# Fitting a minibinder to a peptidase M15C surface

The chemical problem here is to cover a surface where arginines, acidic groups and aromatic rings lie close together, without burying a charge that has no partner. The target is a peptidase M15C domain-containing protein from Mycobacteriaceae, and the binder has 64 residues. All structures and binding changes are computed predictions, not measurements.

Target sequence: MFIDLDDYAHTAGDRGWGTTDESRGVSEPDLATVVASRSGTRIAVRTALATLICALIDWTEREGGGNYLLRPGDCGRCDRHPIAVSDTTFNHSWAVDVDINRHDNPFTMGNRHDLPTHVARVWNQYGFAWGGDYQGPKRDWMHFEFMGTPADAVELADAAMRELAPGRKTA

Starting binder: MKKSTKIIKIGGITIKKILREDPELNEIEFTIKILDKKKGIYFELIILLNKNGKLFISFRRRSR

The predicted pose of the binder on its target:
């Protein structure tokens, strides 16, 4: 499938993830906890993305894969943090995003971060846009946002379980 | 960062070529994405040269 990772003209709501209309009351997203196998890091994510994110996180941490450990207490879906408060009215409403190692991957005009580009490219291959690719003056080095539909999430979860399984060499 | 994108559409096939030069990261990256909607085939090739001179090459093919 072909997901446009640059399509910021559309919201997660436009892609089928529900409403964020405050006048109607935004329903809390259905959340599940993913536990990273190596670090034990716990991340609350949207249930419909849990299988896909779990496969990506396990690959990310795997020594033969991304070899990049998540730090407990420093990862999760985008909630209110000071850098993004005024600009995040839509992100935390749909919970289709994950922040990885916030303190080492800041939202900043600079380039300080430790998340490797090649790890982010694997997340891209499963529908997640990376904040390190932002064209603006600030990049959000921690941030991944799913840019597909709920149907895309099902298909990509199936693909990730096959393609990122333990013992399978990637990239 | 500089990003050059070319899109070619021919007979239900979409080819997207991306060259990224990122001086802040000292990275050069070339990506080709091919979608054949008629056959349901997706192809992606990424060639990334990182700041340490290490070459990352990724090939991904999916079919429906």
């Amino acid at each position: 499938m072909f997901i446009d990772l640059d399509d910021y003209a559309h919201t997660a709501g436009d892609r089928g993830w529900g409403t964020t209309d405050e006048s109607r009351g935004v329903s809390e997203p259905d959340l599940a906890t993913v536990v990273a196998s190596r670090s034990g890091t716990r991340i609350a994510v949207r249930t419909a993305l849990a299988t896909l994110i779990c496969a990506l996180i396990d690959w990310t941490e795997r020594e033969g894969g991304g070899n990049y450990l998540l730090r407990p207490g420093d990862c999760g879906r985008c909630d209110r943090h000071p850098i993004a408060v005024s600009d995040t009215t839509f992100n935390h409403s749909w919970a289709v995003d994950v922040d990885i190692n916030r303190h080492d991957n800041p939202f900043t005009m600079g380039n300080r971060h430790d998340l490797p580009t090649h790890v982010a490219r694997v997340w891209n291959q499963y529908g997640f846009a990376w904040g390190g690719d932002y064209q603006g003056p600030k990049r959000d080095w921690m941030h991944f946002e799913f840019m597909g539909t709920p149907a895309d999430a099902v298909e990509l979860a199936d693909a990730a379980m096959r393609e990122l399984a333990p013992g399978r060499k990637t990239a | 960062m500089k990003k050059s994108t070319k899109i070619i559409k021919i007979g239900g096939i979409t080819i997207k070529k991306i060259l990224r030069e990122d001086p802040e990261l000292n990275e050069i990256e070339f990506t080709i994405k091919i979608l054949d909607k008629k056959k349901g085939i997706y192809f992606e090739l990424i060639i990334l040269l990182n700041k340490n001179g290490k070459l990352f090459i990724s090939f991904r093919r999916r079919s429906r």

The binder lays its β-strands across target helices and loops. Its D22 and E24 pair with target R139, and its E29 with target R121, while its L48 and F56 rest on target H118. Each candidate is built on, and compared with, the best design so far, called the reference.

## E27Y and K33M

According to the prediction, E27Y with K33M makes the binder far worse at holding the target. In the reference, E27 hydrogen-bonds to target T117 and K33 lies against target F2. The candidate cannot be placed reliably, so its contacts are unknown, though tyrosine may be too bulky beside T117. The starting design stays.

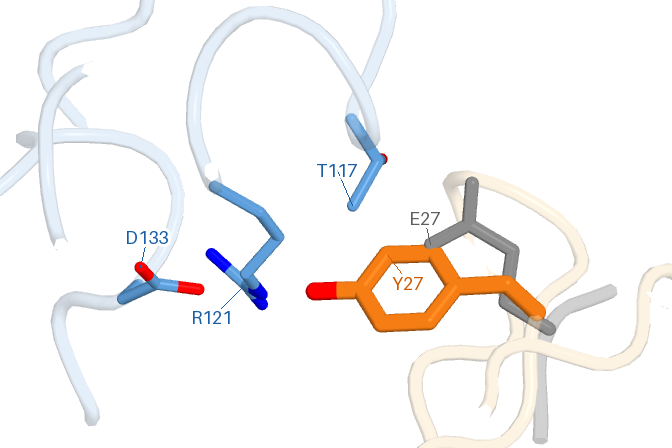
E27Y overlaid on the reference pose, with the old side chain gray, the new one orange, and target T117, R121 and D133 blue. In every panel, a dashed line is a polar contact in that particular model; some don't hold up in repeat predictions, and the text doesn't count them.

## L25N and I46V

If L25N and I46V are introduced, the predicted verdict for binding is improvement. Loop residue 25 leaves target H113 and W141 to touch and hydrogen-bond with target N111, a natural partner for an amide. V46 keeps isoleucine's contact with target R121, while binder E27 loses its packing against target T117. The new hydrogen bond may help, but neither mutation is tested alone. This becomes the reference.

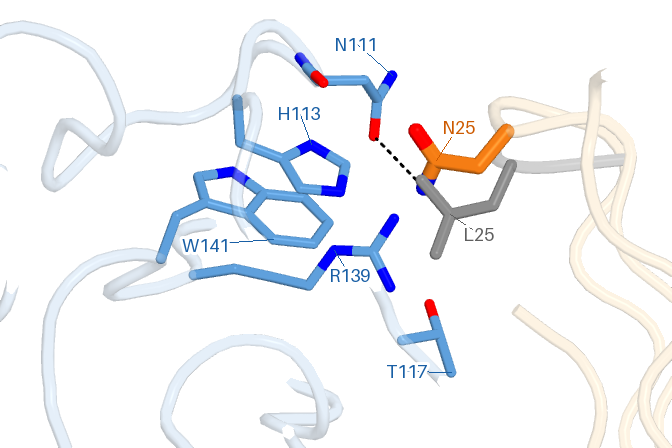
L25N with target N111, H113, T117, R139 and W141.

## L48F and F56Y

The modeled complex suggests that L48F with F56Y greatly loosens binding. Reference L48 sits against target T117 and H118, and F56, on the next strand, also meets H118. No dependable pose emerges, but enlarging both side chains could crowd this patch. Neither is kept.

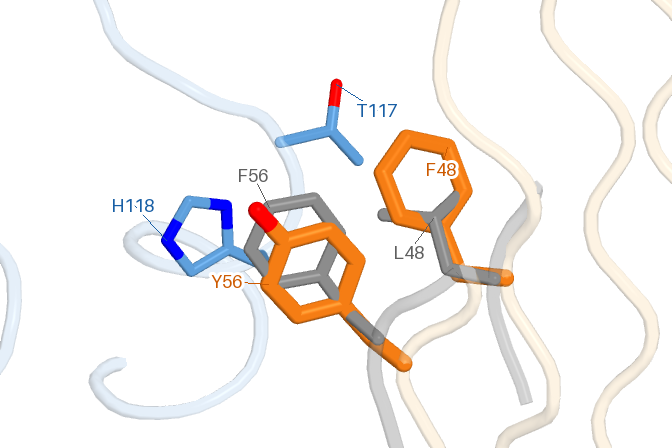
L48F and F56Y beside target T117 and H118.

## K16L and L48E

K16L with L48E is predicted to leave a much poorer hold on the target. Leucine cannot form K16's salt bridge to target D6, and glutamate brings a charge to where L48 covers target T117 and H118. Either could be costly, although the new geometry is uncertain. The reference stands.

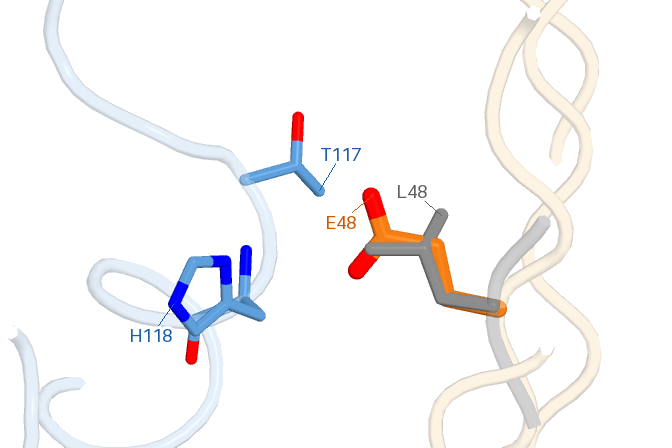
L48E superimposed on the reference pose, with target T117 and H118.

## E29D and E44D

With E29D and E44D, the computed verdict is better binding. Both acids become a methylene shorter. D29 retains the packing and salt bridge with target R121. D44 keeps E44's hydrogen bond to target Q125, adding packing and a backbone hydrogen bond there.

Elsewhere, binder M1 reaches target R139, and binder T14 and K16 reach target F2. In exchange, binder R60 and R62 lose hydrogen bonds to Q125, and R62 leaves target Y126. The shorter acids perhaps let the sheet settle closer. Both carry forward.

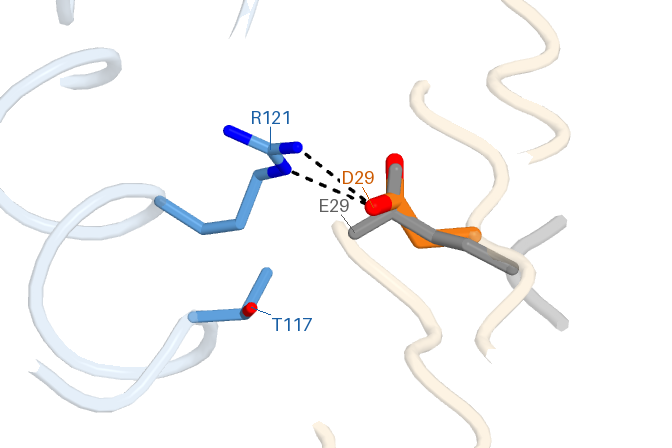
E29D with target T117 and R121.

## Y42E and L48Y

Modeling suggests that Y42E with L48Y sharply weakens binding. Y42E removes a ring that rests on target F2, while L48Y puts a ring at the position facing target T117 and H118. Lost nonpolar contact and crowding are both plausible, but there is no trustworthy pose to check. The pair is dropped.

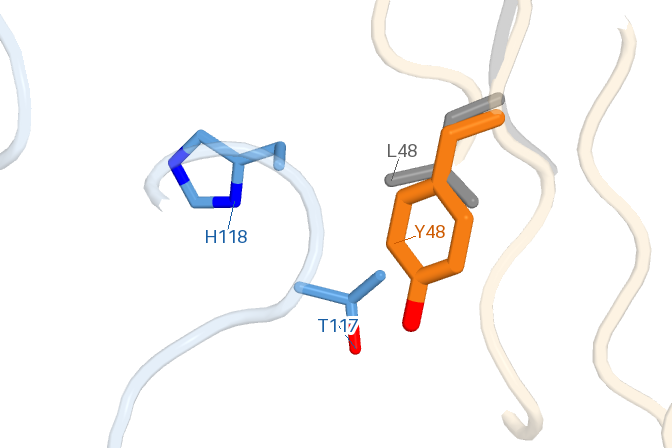
L48Y next to target T117 and H118.

## F56I and I57E

By the prediction, F56I with I57E makes the binder much less able to hold the target. Reference F56 contacts target H118, whereas I57 only grazes target T170 and A171. Isoleucine may replace the flat ring poorly, and glutamate could destabilize the strand. Placement is unresolved, and the reference stays.

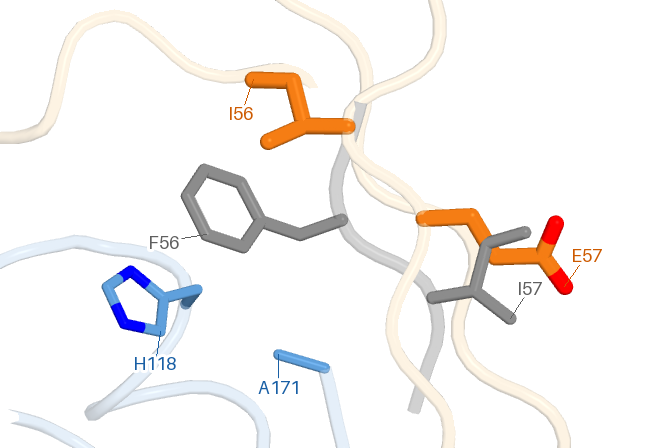
I57E and F56I laid over the reference pose, with target H118 and A171.

## K16E and N25L

Introduce K16E and N25L, and the expected result is severe impairment of binding. Reference K16 touches target F2 and N25 touches target N111; their replacements cannot be located reliably. The starting design accommodates L25, so one suspect is the new acid at 16, a position earlier paired with target D6. That is inference, and both mutations are discarded.

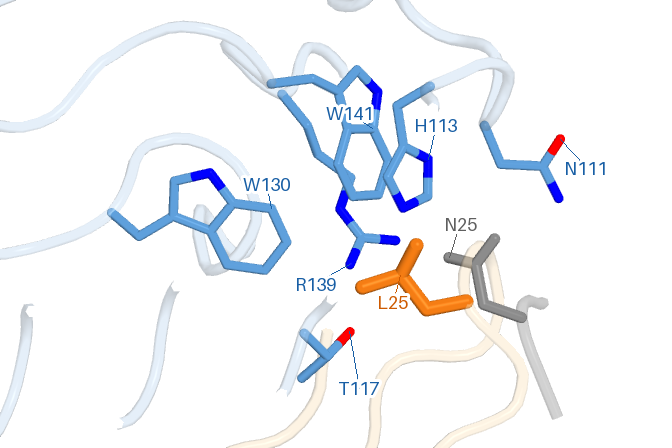
N25L on the reference pose, with target residues including N111, H113 and W141.

## D36G and V46Q

The model points to far looser binding for D36G with V46Q. Reference V46 lies against target R121 and Q125, while D36 has no stable partner on the target. Glutamine may be too long and polar for valine's place, and glycine can weaken a strand. The candidate finds no convincing pose and is set aside.

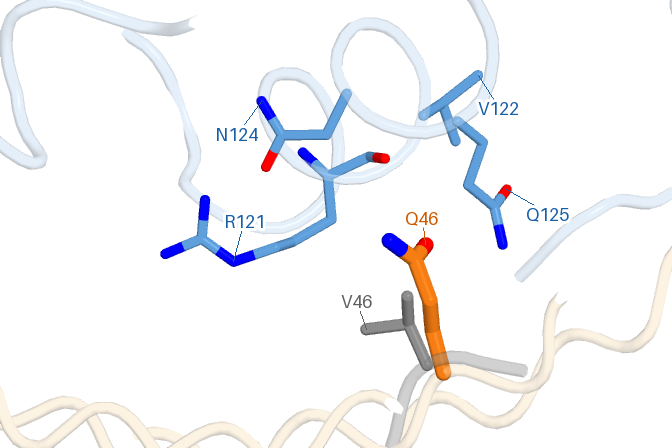
V46Q overlaid on the reference pose, with target R121, V122, N124 and Q125.

## L35S and L48F

L35S with L48F is predicted to make the binder's grip much weaker. Serine would give up most of the nonpolar surface that L35 lays against target M1 and F2, and phenylalanine may again crowd target T117 and H118. With the pose in doubt, neither explanation can be checked. Both leucines stay.

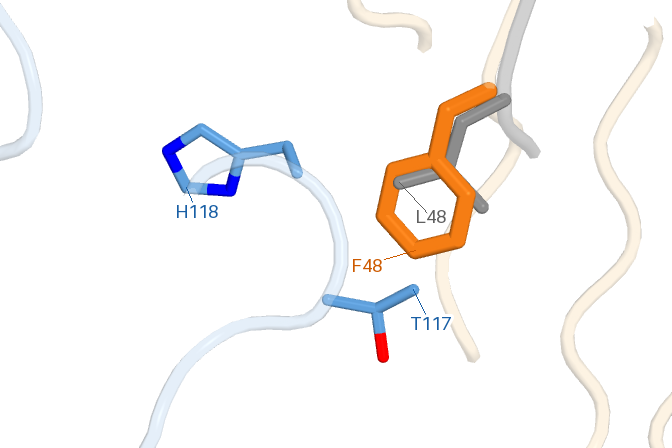
L48F with target T117 and H118.

## K39D and F59L

If K39D and F59L go in, binding is predicted to improve. F59 only brushes target Q125 and T170, whereas L59 makes a backbone hydrogen bond to target K169. Binder K16 gains a salt bridge to target D4, and binder D44 loses its side-chain hydrogen bond to Q125.

Loop residue 39 has no lasting target contact before or after. The benefit may therefore be indirect, through overall charge or strand positioning. This is the new reference.

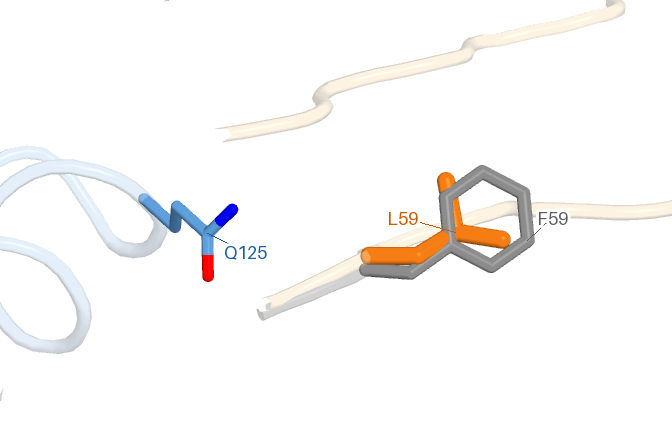
F59L beside target Q125.

## L35I and F56R

In the modeled complex, L35I with F56R loosens binding drastically. Reference L35 meets target M1 and F2, and F56 rests against target H118 and A171. Replacing a ring with a flexible cation seems more disruptive than swapping leucine for its isomer, but the new contacts are unknown. Neither mutation carries forward.

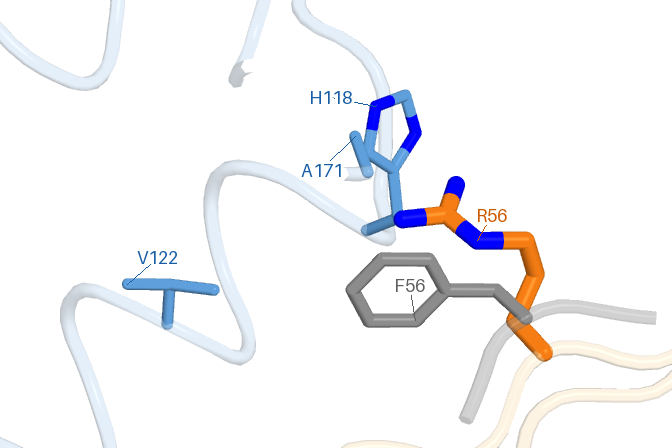
F56R on the reference pose, with target H118, V122 and A171.

## D22L and L59N

According to the prediction, D22L with L59N leaves the binder far worse at holding the target. D22L removes the charge that pairs with target R139. L59's hydrogen bond to target K169 is a backbone one, which asparagine could keep in principle, though it suits strands less well. No reliable placement is found, and the reference stands.

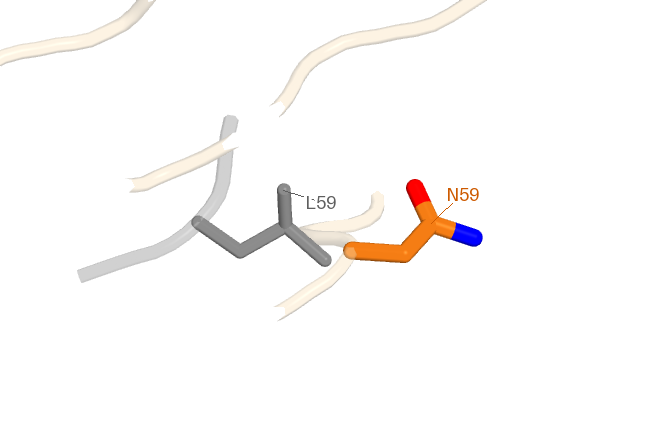
L59N overlaid on the reference pose, with no target residue near enough to draw.

## R20M and L45V

For R20M with L45V, the computed verdict is heavily impaired binding. Binder R20 lies against target R121 despite their like charges, while L45 only skims target Q125. Removing the repulsion looks helpful on paper, so the contacts do not readily explain this result. The pose is uncertain and the pair is dropped.

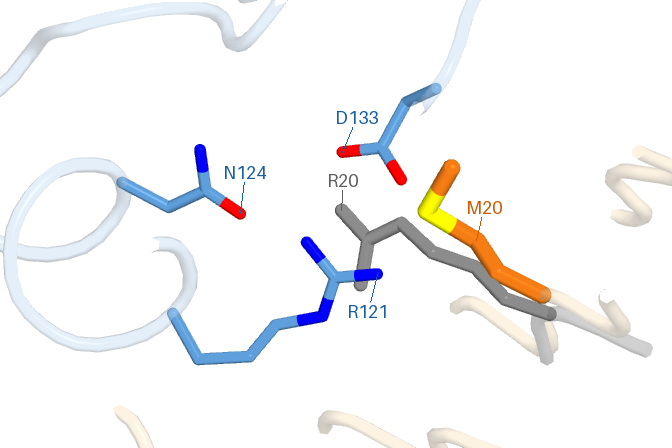
R20M on the reference pose, with target R121, N124 and D133.

## R20L and F56H

Modeling suggests that R20L with F56H greatly weakens binding. Arginines can stack, and leucine may fail to reproduce binder R20's packing with target R121. Histidine offers a smaller, more polar ring than F56 to target H118 and A171. Both ideas are tentative without a dependable pose, and the reference stays.

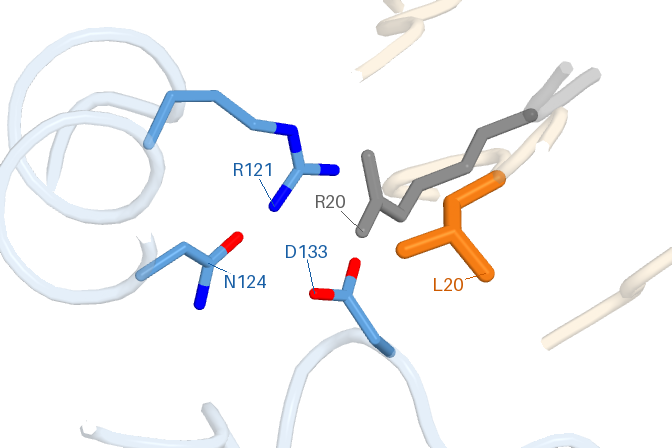
R20L superimposed on the reference pose, with target R121, N124 and D133.

## T14I and N25V

T14I with N25V is expected to hold the target much more poorly. Reference T14 touches target F2, and N25 touches target N111. Isoleucine adds bulk, while nonpolar, β-branched valine may suit both the loop and N111 less well than asparagine. The new arrangement is unresolved, and neither is kept.

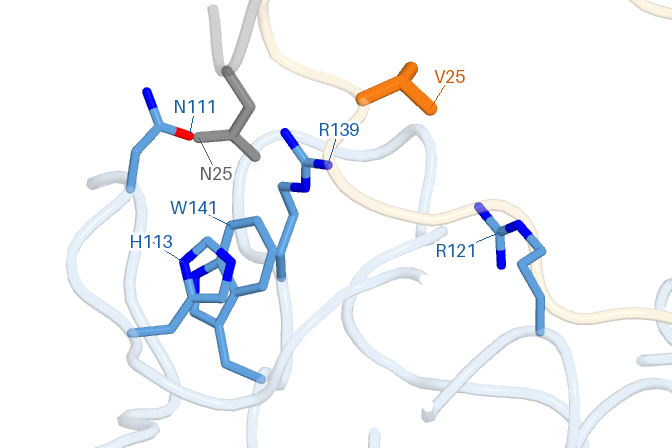
N25V on the reference pose, with target N111, H113, R121, R139 and W141.

## R20Q and V46Y

Introduce R20Q and V46Y, and the prediction is a large loss of binding. Both reference residues contact target R121, and V46 also meets target Q125. Tyrosine could overfill valine's space, and glutamine may be a poor substitute for arginine. The candidate cannot be placed with confidence and is discarded.

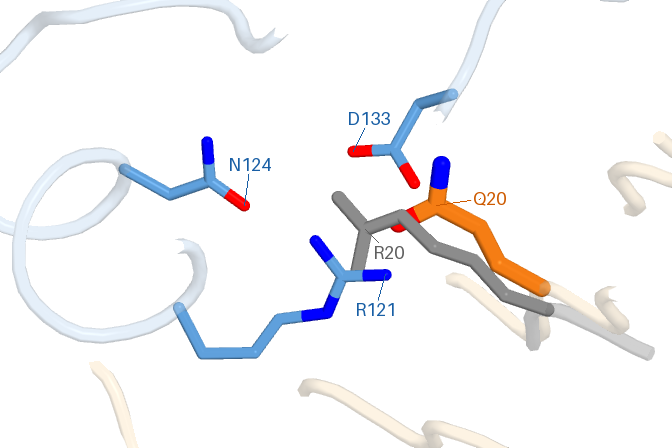
R20Q laid over the reference pose, with target R121, N124 and D133.

## L48W and R60Q

The model indicates that L48W with R60Q loosens binding severely. Reference R60 lies along target Q125 and Y126 and forms a salt bridge with target E163, which neutral glutamine cannot make. Tryptophan is probably too large beside target T117 and H118. There is no credible pose, and the reference stays.

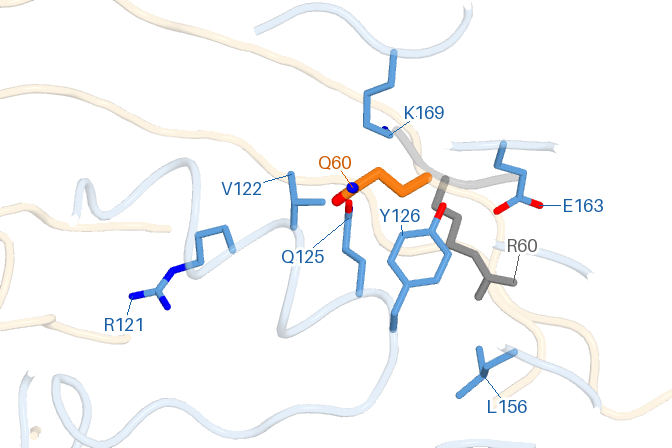
R60Q on the reference pose, with target residues including Q125, Y126 and E163.

## The resulting design

The best design carries L25N, E29D, K39D, E44D, I46V and F59L. It is predicted to bind far better than the start, with a confidently modeled interface.

Final binder: MKKSTKIIKIGGITIKKILREDPENNEIDFTIKILDKKDGIYFDLVILLNKNGKLFISLRRRSR

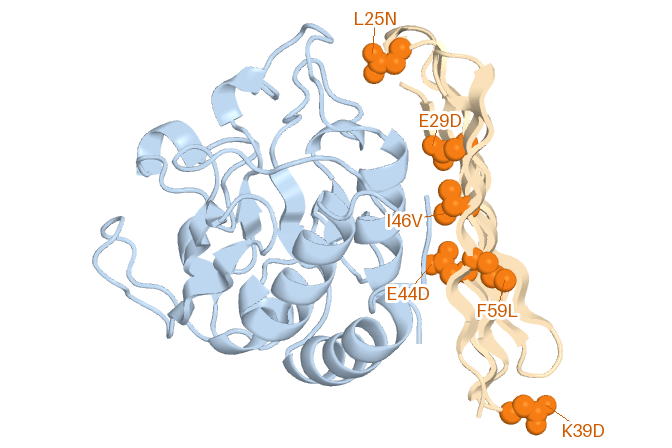
The final complex, with the target pale blue, the binder pale orange and the mutated side chains as orange spheres.

## What this target wants

Every mutation comes in a pair, so preferences at single positions are inferences. The predictions favor nonpolar cover on two patches: binder L48 and F56 over target H118, and binder L35 and Y42 against target F2.

Around these, they favor matched charges: acids at binder 22 and 24 for target R139, lysines at binder 3 and 16 for target D6 and D4, and arginine at binder 60 for target E163. Compact side chains suit target R121 and Q125, with aspartates at binder 29 and 44 and valine at 46. Polar binder N25 and E27 meet target N111 and T117, and binder L59 adds a backbone hydrogen bond to target K169.

The predictions argue against rings or an acid at binder 48, glutamine or tyrosine at 46, and replacing F56. They also favor keeping binder R20: despite its positive neighbor, target R121, every candidate that replaces it is predicted to bind far worse.